Side-chain changes in a minibinder against NrdH-redoxin

The binder covered a surface of NrdH-redoxin, a small redox protein from Micrococcaceae, where an aromatic and aliphatic patch lay beside a run of acidic residues. All structures and binding effects described here were computed, and only experiments could confirm them.

Target sequence: MCLAQRKKPSVDLKLLTKPECHLCAAAKQTMDEITSEYNIGWQEISTTDHPELAEQFAEEIPVLFINDKQRDFWVIDPARLRLMIEAGLES

Starting binder, 86 residues: SDEESFRARQFLRKFANVPDSVALDILKDPKVRKRILKRLKDFAKDNGELKDEVKDLAKSLAKGVKPETVRKFKAFVKKLLIALDQ

Predicted complex (target, then binder):
């Protein structure tokens, strides 16, 4: 039996946020709660560091990217996030 | 493009279906509000009745983003989506 951790899962979670954003705070809380259930991480990407993303997604922030594709925005649905994480971990 | 039009319609569908408190938070950002209004105006531009309604909605939002104004905004988005499906 291999005691080393399994191969890195192909689930890369990024949340695009902006400063002073109430929806972003709620989305981060959902990200923390759900990812902890799977012992995986996620990355916050701020519009202050990424002006092209800020312009491209201005009306949809916060935006959830999974493997660099937009999968949810504004309100992150916990049930949908669980399903997408589980699908990625099984591949 | 066809992909931009599809994304814009899906964006409006999600907006119409989020809770009113979420829609209010979205519309409180003046930059976001301006871009959403531009999309509504573009979709409504060839329908005189809808064009007049989006203009009135924009005037109401300029007076303040309040729960009643948000409900009117969401109702108009639903009406617009129905018209686009014809």
């Amino acid at each position: 039996m291999c005691l080393a951790q399994r191969k890195k899962p192909s689930v890369d979670l990024k949340l695009l946020t902006k400063p002073e954003c109430h929806l972003c705070a709620a989305a981060k809380q959902t990200m923390d709660e759900i990812t902890s259930e799977y012992n995986i991480g996620w990355q916050e990407i701020s519009t202050t560091d990424h002006p092209e993303l800020a312009e491209q997604f201005a009306e949809e922030i916060p935006v959830l990217f999974i493997n660099d594709k937009q999968r949810d925005f504004w309100v992150i649905d916990p049930a949908r996030l669980r399903l997408m994480i589980e699908a990625g971990l099984e591949s | 493009s066809d992909e931009e039009s599809f994304r814009a319609r899906q964006f409006l569908r999600k907006f119409a279906n989020v809770p009113d408190s979420v829609a209010l938070d979205i519309l409180k950002d003046p930059k976001v509000r301006k871009r959403i209004l531009k999309r509504l105006k573009d979709f409504a531009k060839d329908n005189g009745e809808l064009k007049d309604e989006v203009k009135d909605l924009a005037k109401s939002l300029a007076k303040g983003v309040k729960p009643e104004t948000v409900r009117k905004f969401k109702a108009f988005v639903k009406k617009l989506l129905i018209a686009l499906d014809q």

Initially, binder Phe11, Lys14, Phe15 and Ile26 gathered around target Trp74, while the binder's third helix faced target Glu55 and Glu59. Each variant was made from, and compared with, the best design so far, called the reference.

The I26W variant showed far poorer predicted binding. Ile26, in the binder's second helix, had rested against target Trp74, and with tryptophan there no reliable complex could be modelled. The large indole probably did not fit.

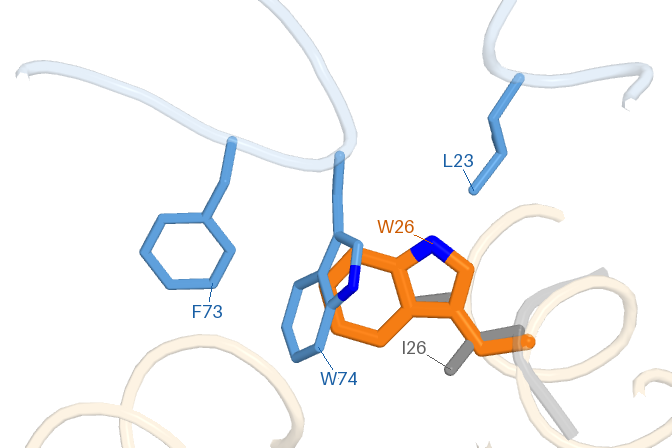
I26W overlaid on the earlier pose near target Leu23, Phe73 and Trp74, with the old side chain gray, the new one orange and target residues blue. The close-ups each come from a single predicted structure, whose polar contacts are dashed; the description keeps to bonds found in a majority of the models.

Our model suggested that I26M greatly hindered recognition of the target. Again, no dependable pose replaced the contact with target Trp74. Methionine is hydrophobic but long and flexible, so isoleucine's compact, branched shape may have mattered.

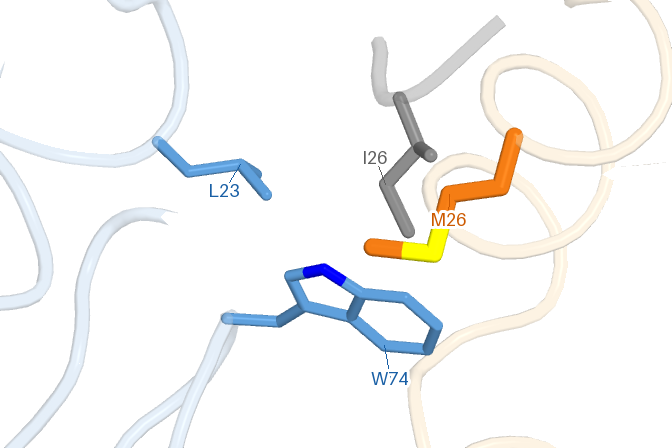
I26M with target Leu23 and Trp74.

The predicted effect of K14V was that binding became much weaker. Lys14, in the binder's first helix, had formed a salt bridge with target Asp72, hydrogen-bonded to the backbone of target Phe73, and lain along that residue and Trp74. Valine has neither the reach nor the charge for this, which may explain why the binder's placement became uncertain.

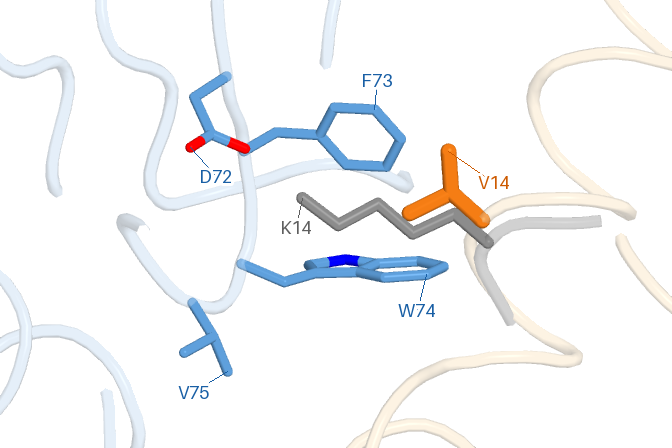
K14V with target Asp72, Phe73, Trp74 and Val75.

The R7A variant showed essentially unchanged predicted binding. Neither side chain held a lasting contact from this first-helix position, and the starting design remained the reference.

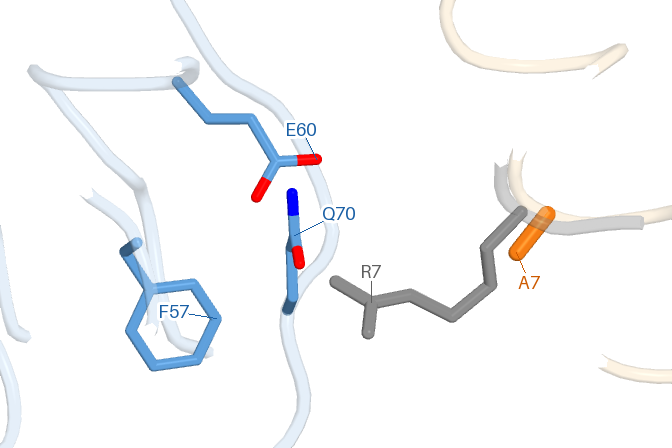
R7A with target Phe57, Glu60 and Gln70.

Our model suggested that D25E enhanced recognition of the target. Asp25, in the binder's second helix, had only grazed target His22 and Leu23. Glutamate lay against both and hydrogen-bonded to His22, so its extra methylene apparently supplied the missing reach. This variant became the reference.

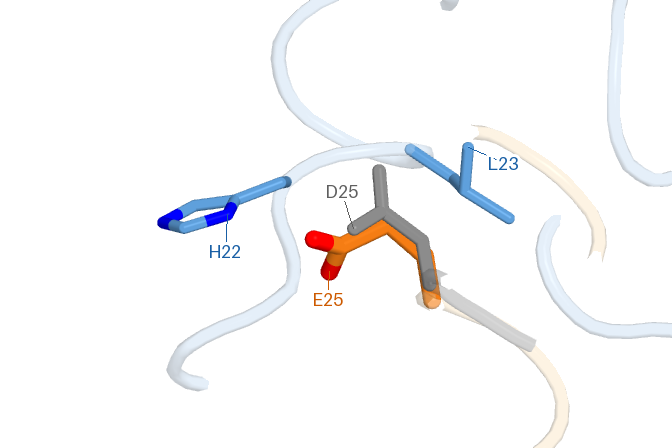
D25E with target His22 and Leu23.

The expected effect of K66D was that binding became neither stronger nor weaker. This binder loop position had no persistent target contact with either charge, and the replacement was not kept.

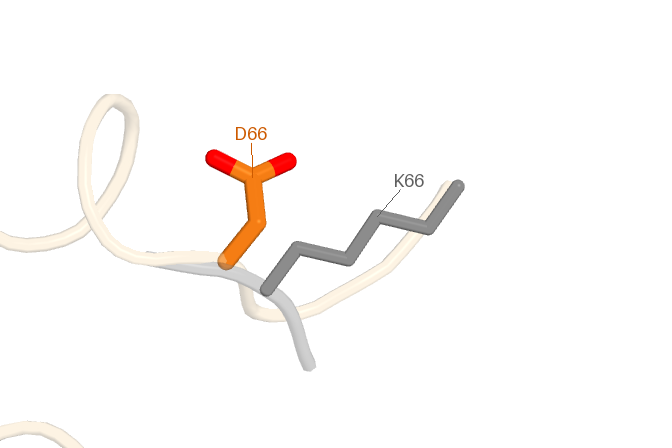
K66D, with no target residue close enough to draw.

The F15W variant showed poorer predicted binding. Like phenylalanine, tryptophan sat against target Trp74 from the first helix, but contacts shifted elsewhere. Binder Ile36 reached target Glu59 and binder Arg39 paired with target Glu60, while binder Glu25 left target Leu23 and binder Asp29 lost its salt bridge to target Lys18. The larger ring may have nudged the binder out of position.

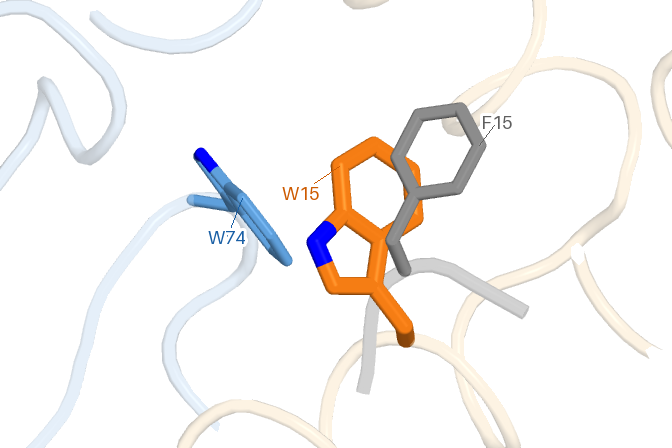
F15W with target Trp74.

Our model suggested that V32K hindered recognition of the target. Val32, in the binder's third helix, had rested on target Glu59. Lysine touched Glu59 and Trp74 but brought its positive charge close to target Lys18. The salt bridges from binder Asp29 to Lys18 and binder Arg39 to Glu59 disappeared, as did binder Lys14's hydrogen bond to the target backbone. Repulsion is a plausible cause: a nearby acid does not guarantee that a base will suit.

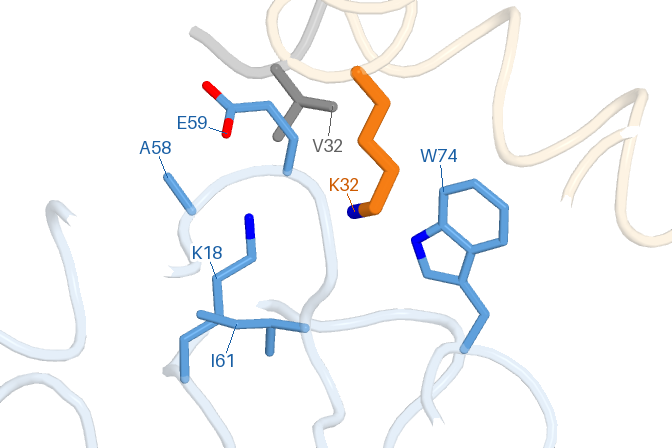
V32K with target Lys18, Ala58, Glu59, Ile61 and Trp74.

Combining I26L, R35E, I36R and R39E was predicted to make binding much weaker. No credible complex emerged. Binder Ile26 had touched target Trp74, Ile36 had no stable contact, and Arg35 and Arg39 had paired with target Glu55 and Glu59, respectively. Turning those arginines into acids probably set like charges against each other, although no single replacement could be blamed.

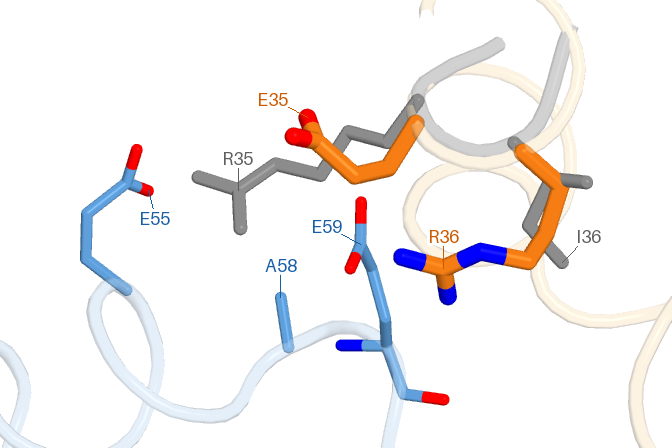
R35E and I36R overlaid on the earlier pose near target Glu55, Ala58 and Glu59.

The A23M variant showed far better predicted binding. Ala23, in the binder's second helix, had made no lasting contact, whereas methionine reached target Trp74 and presumably filled an empty space beside its ring. Binder Ile26 also met target Leu23, and binder Ile36 and Arg39 settled against target Glu59 as binder Phe11 left it. This variant became the reference.

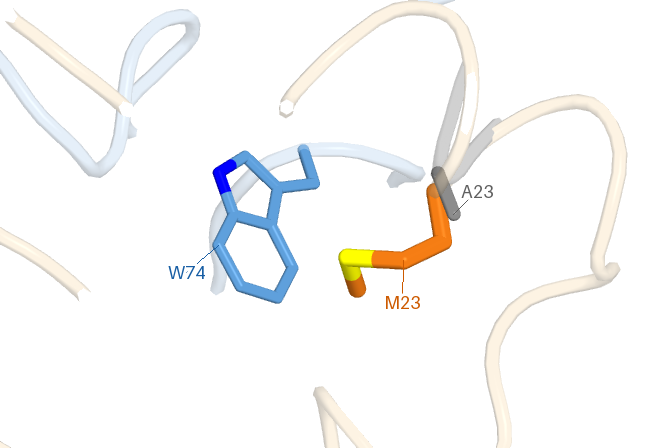
A23M with target Trp74.

Our model suggested that F11Q, V18A, E25R and R39Q together greatly hindered recognition of the target. The binder could no longer be placed reliably. Its Phe11 had covered target Phe73 and Trp74, and its Arg39 had paired with target Glu59 and Glu60. In this reference, binder Val18 only brushed target Trp74 and Val75, and binder Glu25 only brushed target His22 and Leu23. Losing both aromatic packing and charge pairing could explain the result, but the effects were not separable.

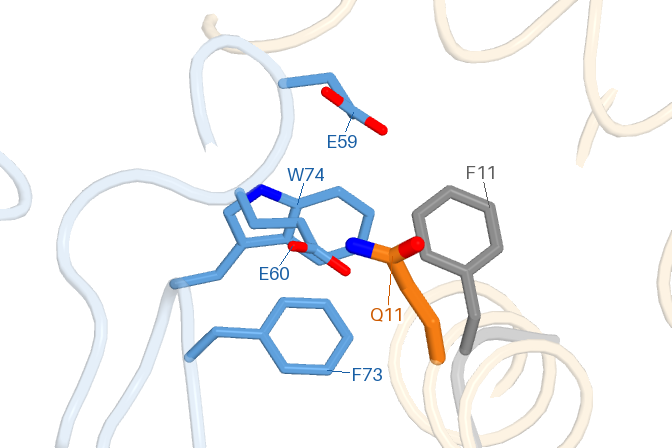
F11Q overlaid on the earlier pose near target Glu59, Glu60, Phe73 and Trp74.

The computed effect of F11K was that binding became much weaker. Lysine formed salt bridges with target Glu59 and Glu60 and still touched target Phe73, but gave up phenylalanine's contact with Trp74. Binder Arg39 also lost its pairing with Glu60, and binder Arg35 its packing against Glu59. New salt bridges were apparently a poor exchange for a ring covering the aromatic patch.

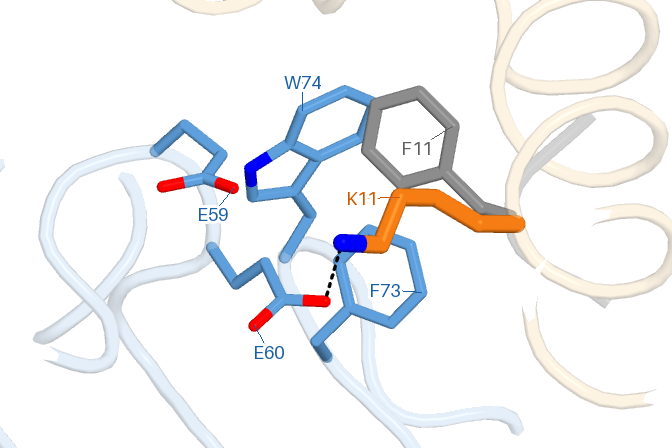
F11K with target Glu59, Glu60, Phe73 and Trp74.

The variant combining I26V, L61V, K66S and F76I showed better predicted binding. Of these binder positions, only 26 consistently touched the target. Valine kept isoleucine's contact with target Trp74 but dropped the one with Leu23, and binder Arg35 no longer lay against target Glu59. These contacts did not explain the gain, and no replacement could be credited alone. Valine did fit the idea that position 26 suited a compact side chain branched near the backbone. All four replacements entered the reference.

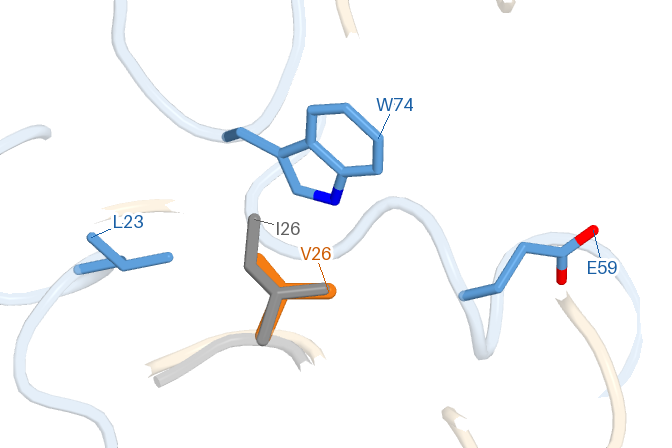
I26V with target Leu23, Glu59 and Trp74.

Our model suggested that F11Q, E25I, V32I and R35D together greatly hindered recognition of the target. No trustworthy pose remained. The replacements removed binder Phe11's ring from target Glu60, Phe73 and Trp74, took away binder Glu25's hydrogen-bonding group at target His22, and enlarged binder Val32 beside target Glu59. They also put an acid where binder Arg35 had paired with target Glu55 and Glu59. Any of these could have contributed.

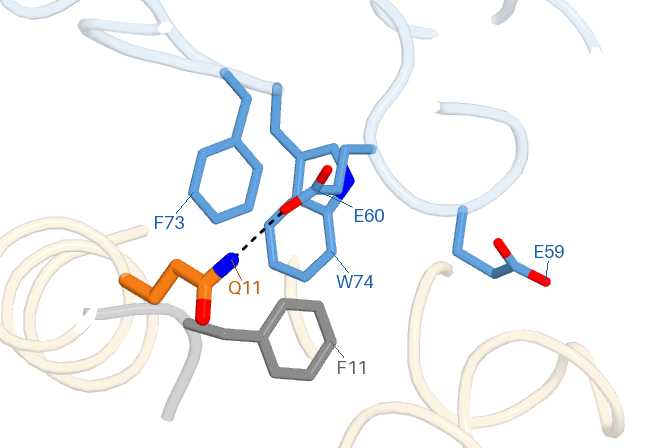
F11Q with target Glu59, Glu60, Phe73 and Trp74.

The predicted effect of D42R was that binding stayed about the same. Although it shared the binder's third helix with the interface arginines, position 42 engaged the target with neither side chain. The reference was retained.

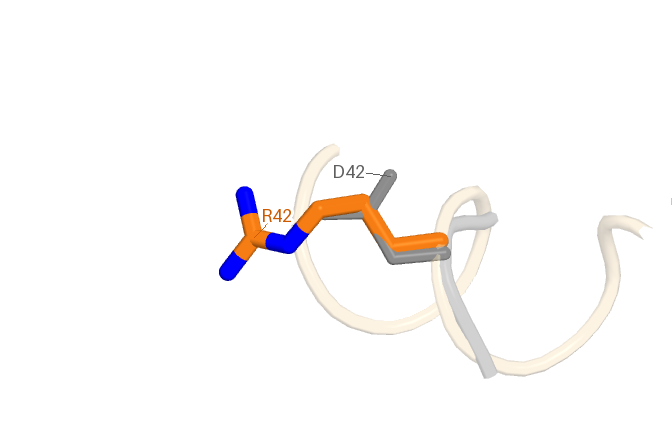
D42R, with no target residue close enough to draw.

The variant combining Q10N, F15M, K51V and F73L showed essentially unchanged predicted binding. Binder Met15 preserved the contact with target Trp74, suggesting that a ring was not essential there. Binder Asn10 lost glutamine's faint touch on target Phe73, and binder positions 51 and 73 had no regular target contact before or after. Binder Phe11 and Arg35 gained packing against target Glu59 without evident benefit, and the set was not kept.

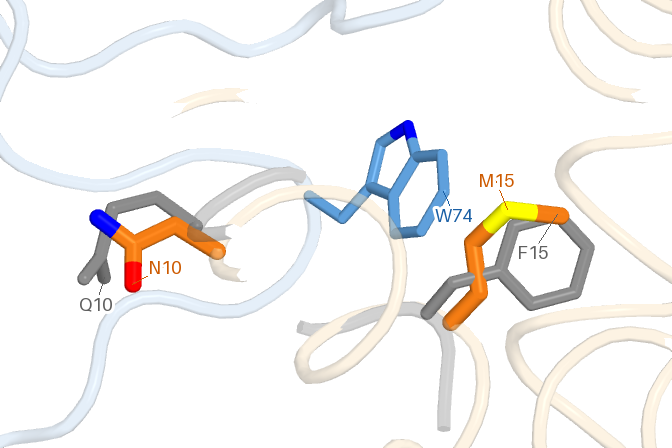
F15M and Q10N with target Trp74.

Our model suggested that T69K did not appreciably affect recognition of the target. Neither threonine nor lysine made a sustained contact from the binder's fifth helix, and the reference stood.

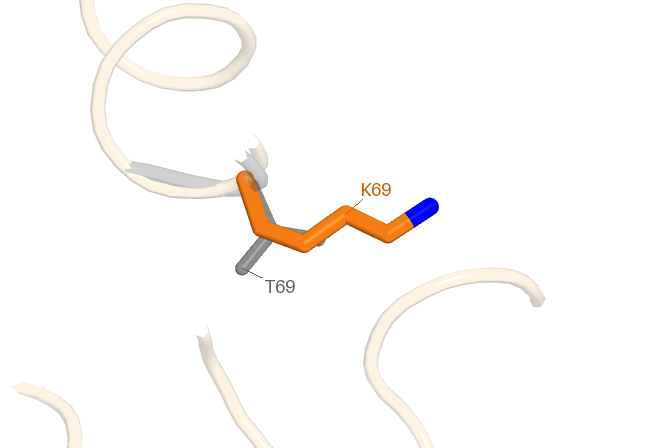
T69K, with no target residue close enough to draw.

The best design overall carried A23M, D25E, I26V, L61V, K66S and F76I. It was predicted to bind far better than the starting design, and its interface was modelled with confidence.

Final binder: SDEESFRARQFLRKFANVPDSVMLEVLKDPKVRKRILKRLKDFAKDNGELKDEVKDLAKSVAKGVSPETVRKFKAIVKKLLIALDQ

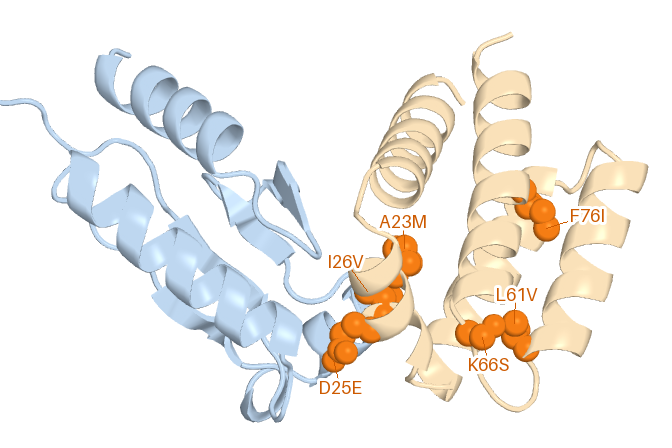
The final complex, with the target pale blue, the binder pale orange and side chains that differ from the start shown as orange spheres.

For this target, the predictions favored a close hydrophobic enclosure of Trp74, supplied by binder Phe11, Phe15, Val18, Met23 and Val26, with binder Val22 against target Leu23 and Val75. Shape mattered: position 11 did best with its aromatic ring, 23 with methionine's reach, and 26 with valine or isoleucine, while 15 accepted methionine in a combined variant. At the rim, they favored binder Lys14 reaching target Asp72 and the nearby backbone, and binder Glu25 reaching target His22. Binder Arg35 and Arg39 complemented target Glu55, Glu59 and Glu60, although they were only replaced in combinations, and binder Val32 and Ile36 provided nonpolar contact with Glu59.

The predictions argued against tryptophan at binder positions 15 and 26, methionine at 26, valine at 14, lysine at 11 or at 32 beside target Lys18, and probably acids facing the target's glutamates. Charge changes at positions that stayed clear of the target made little predicted difference.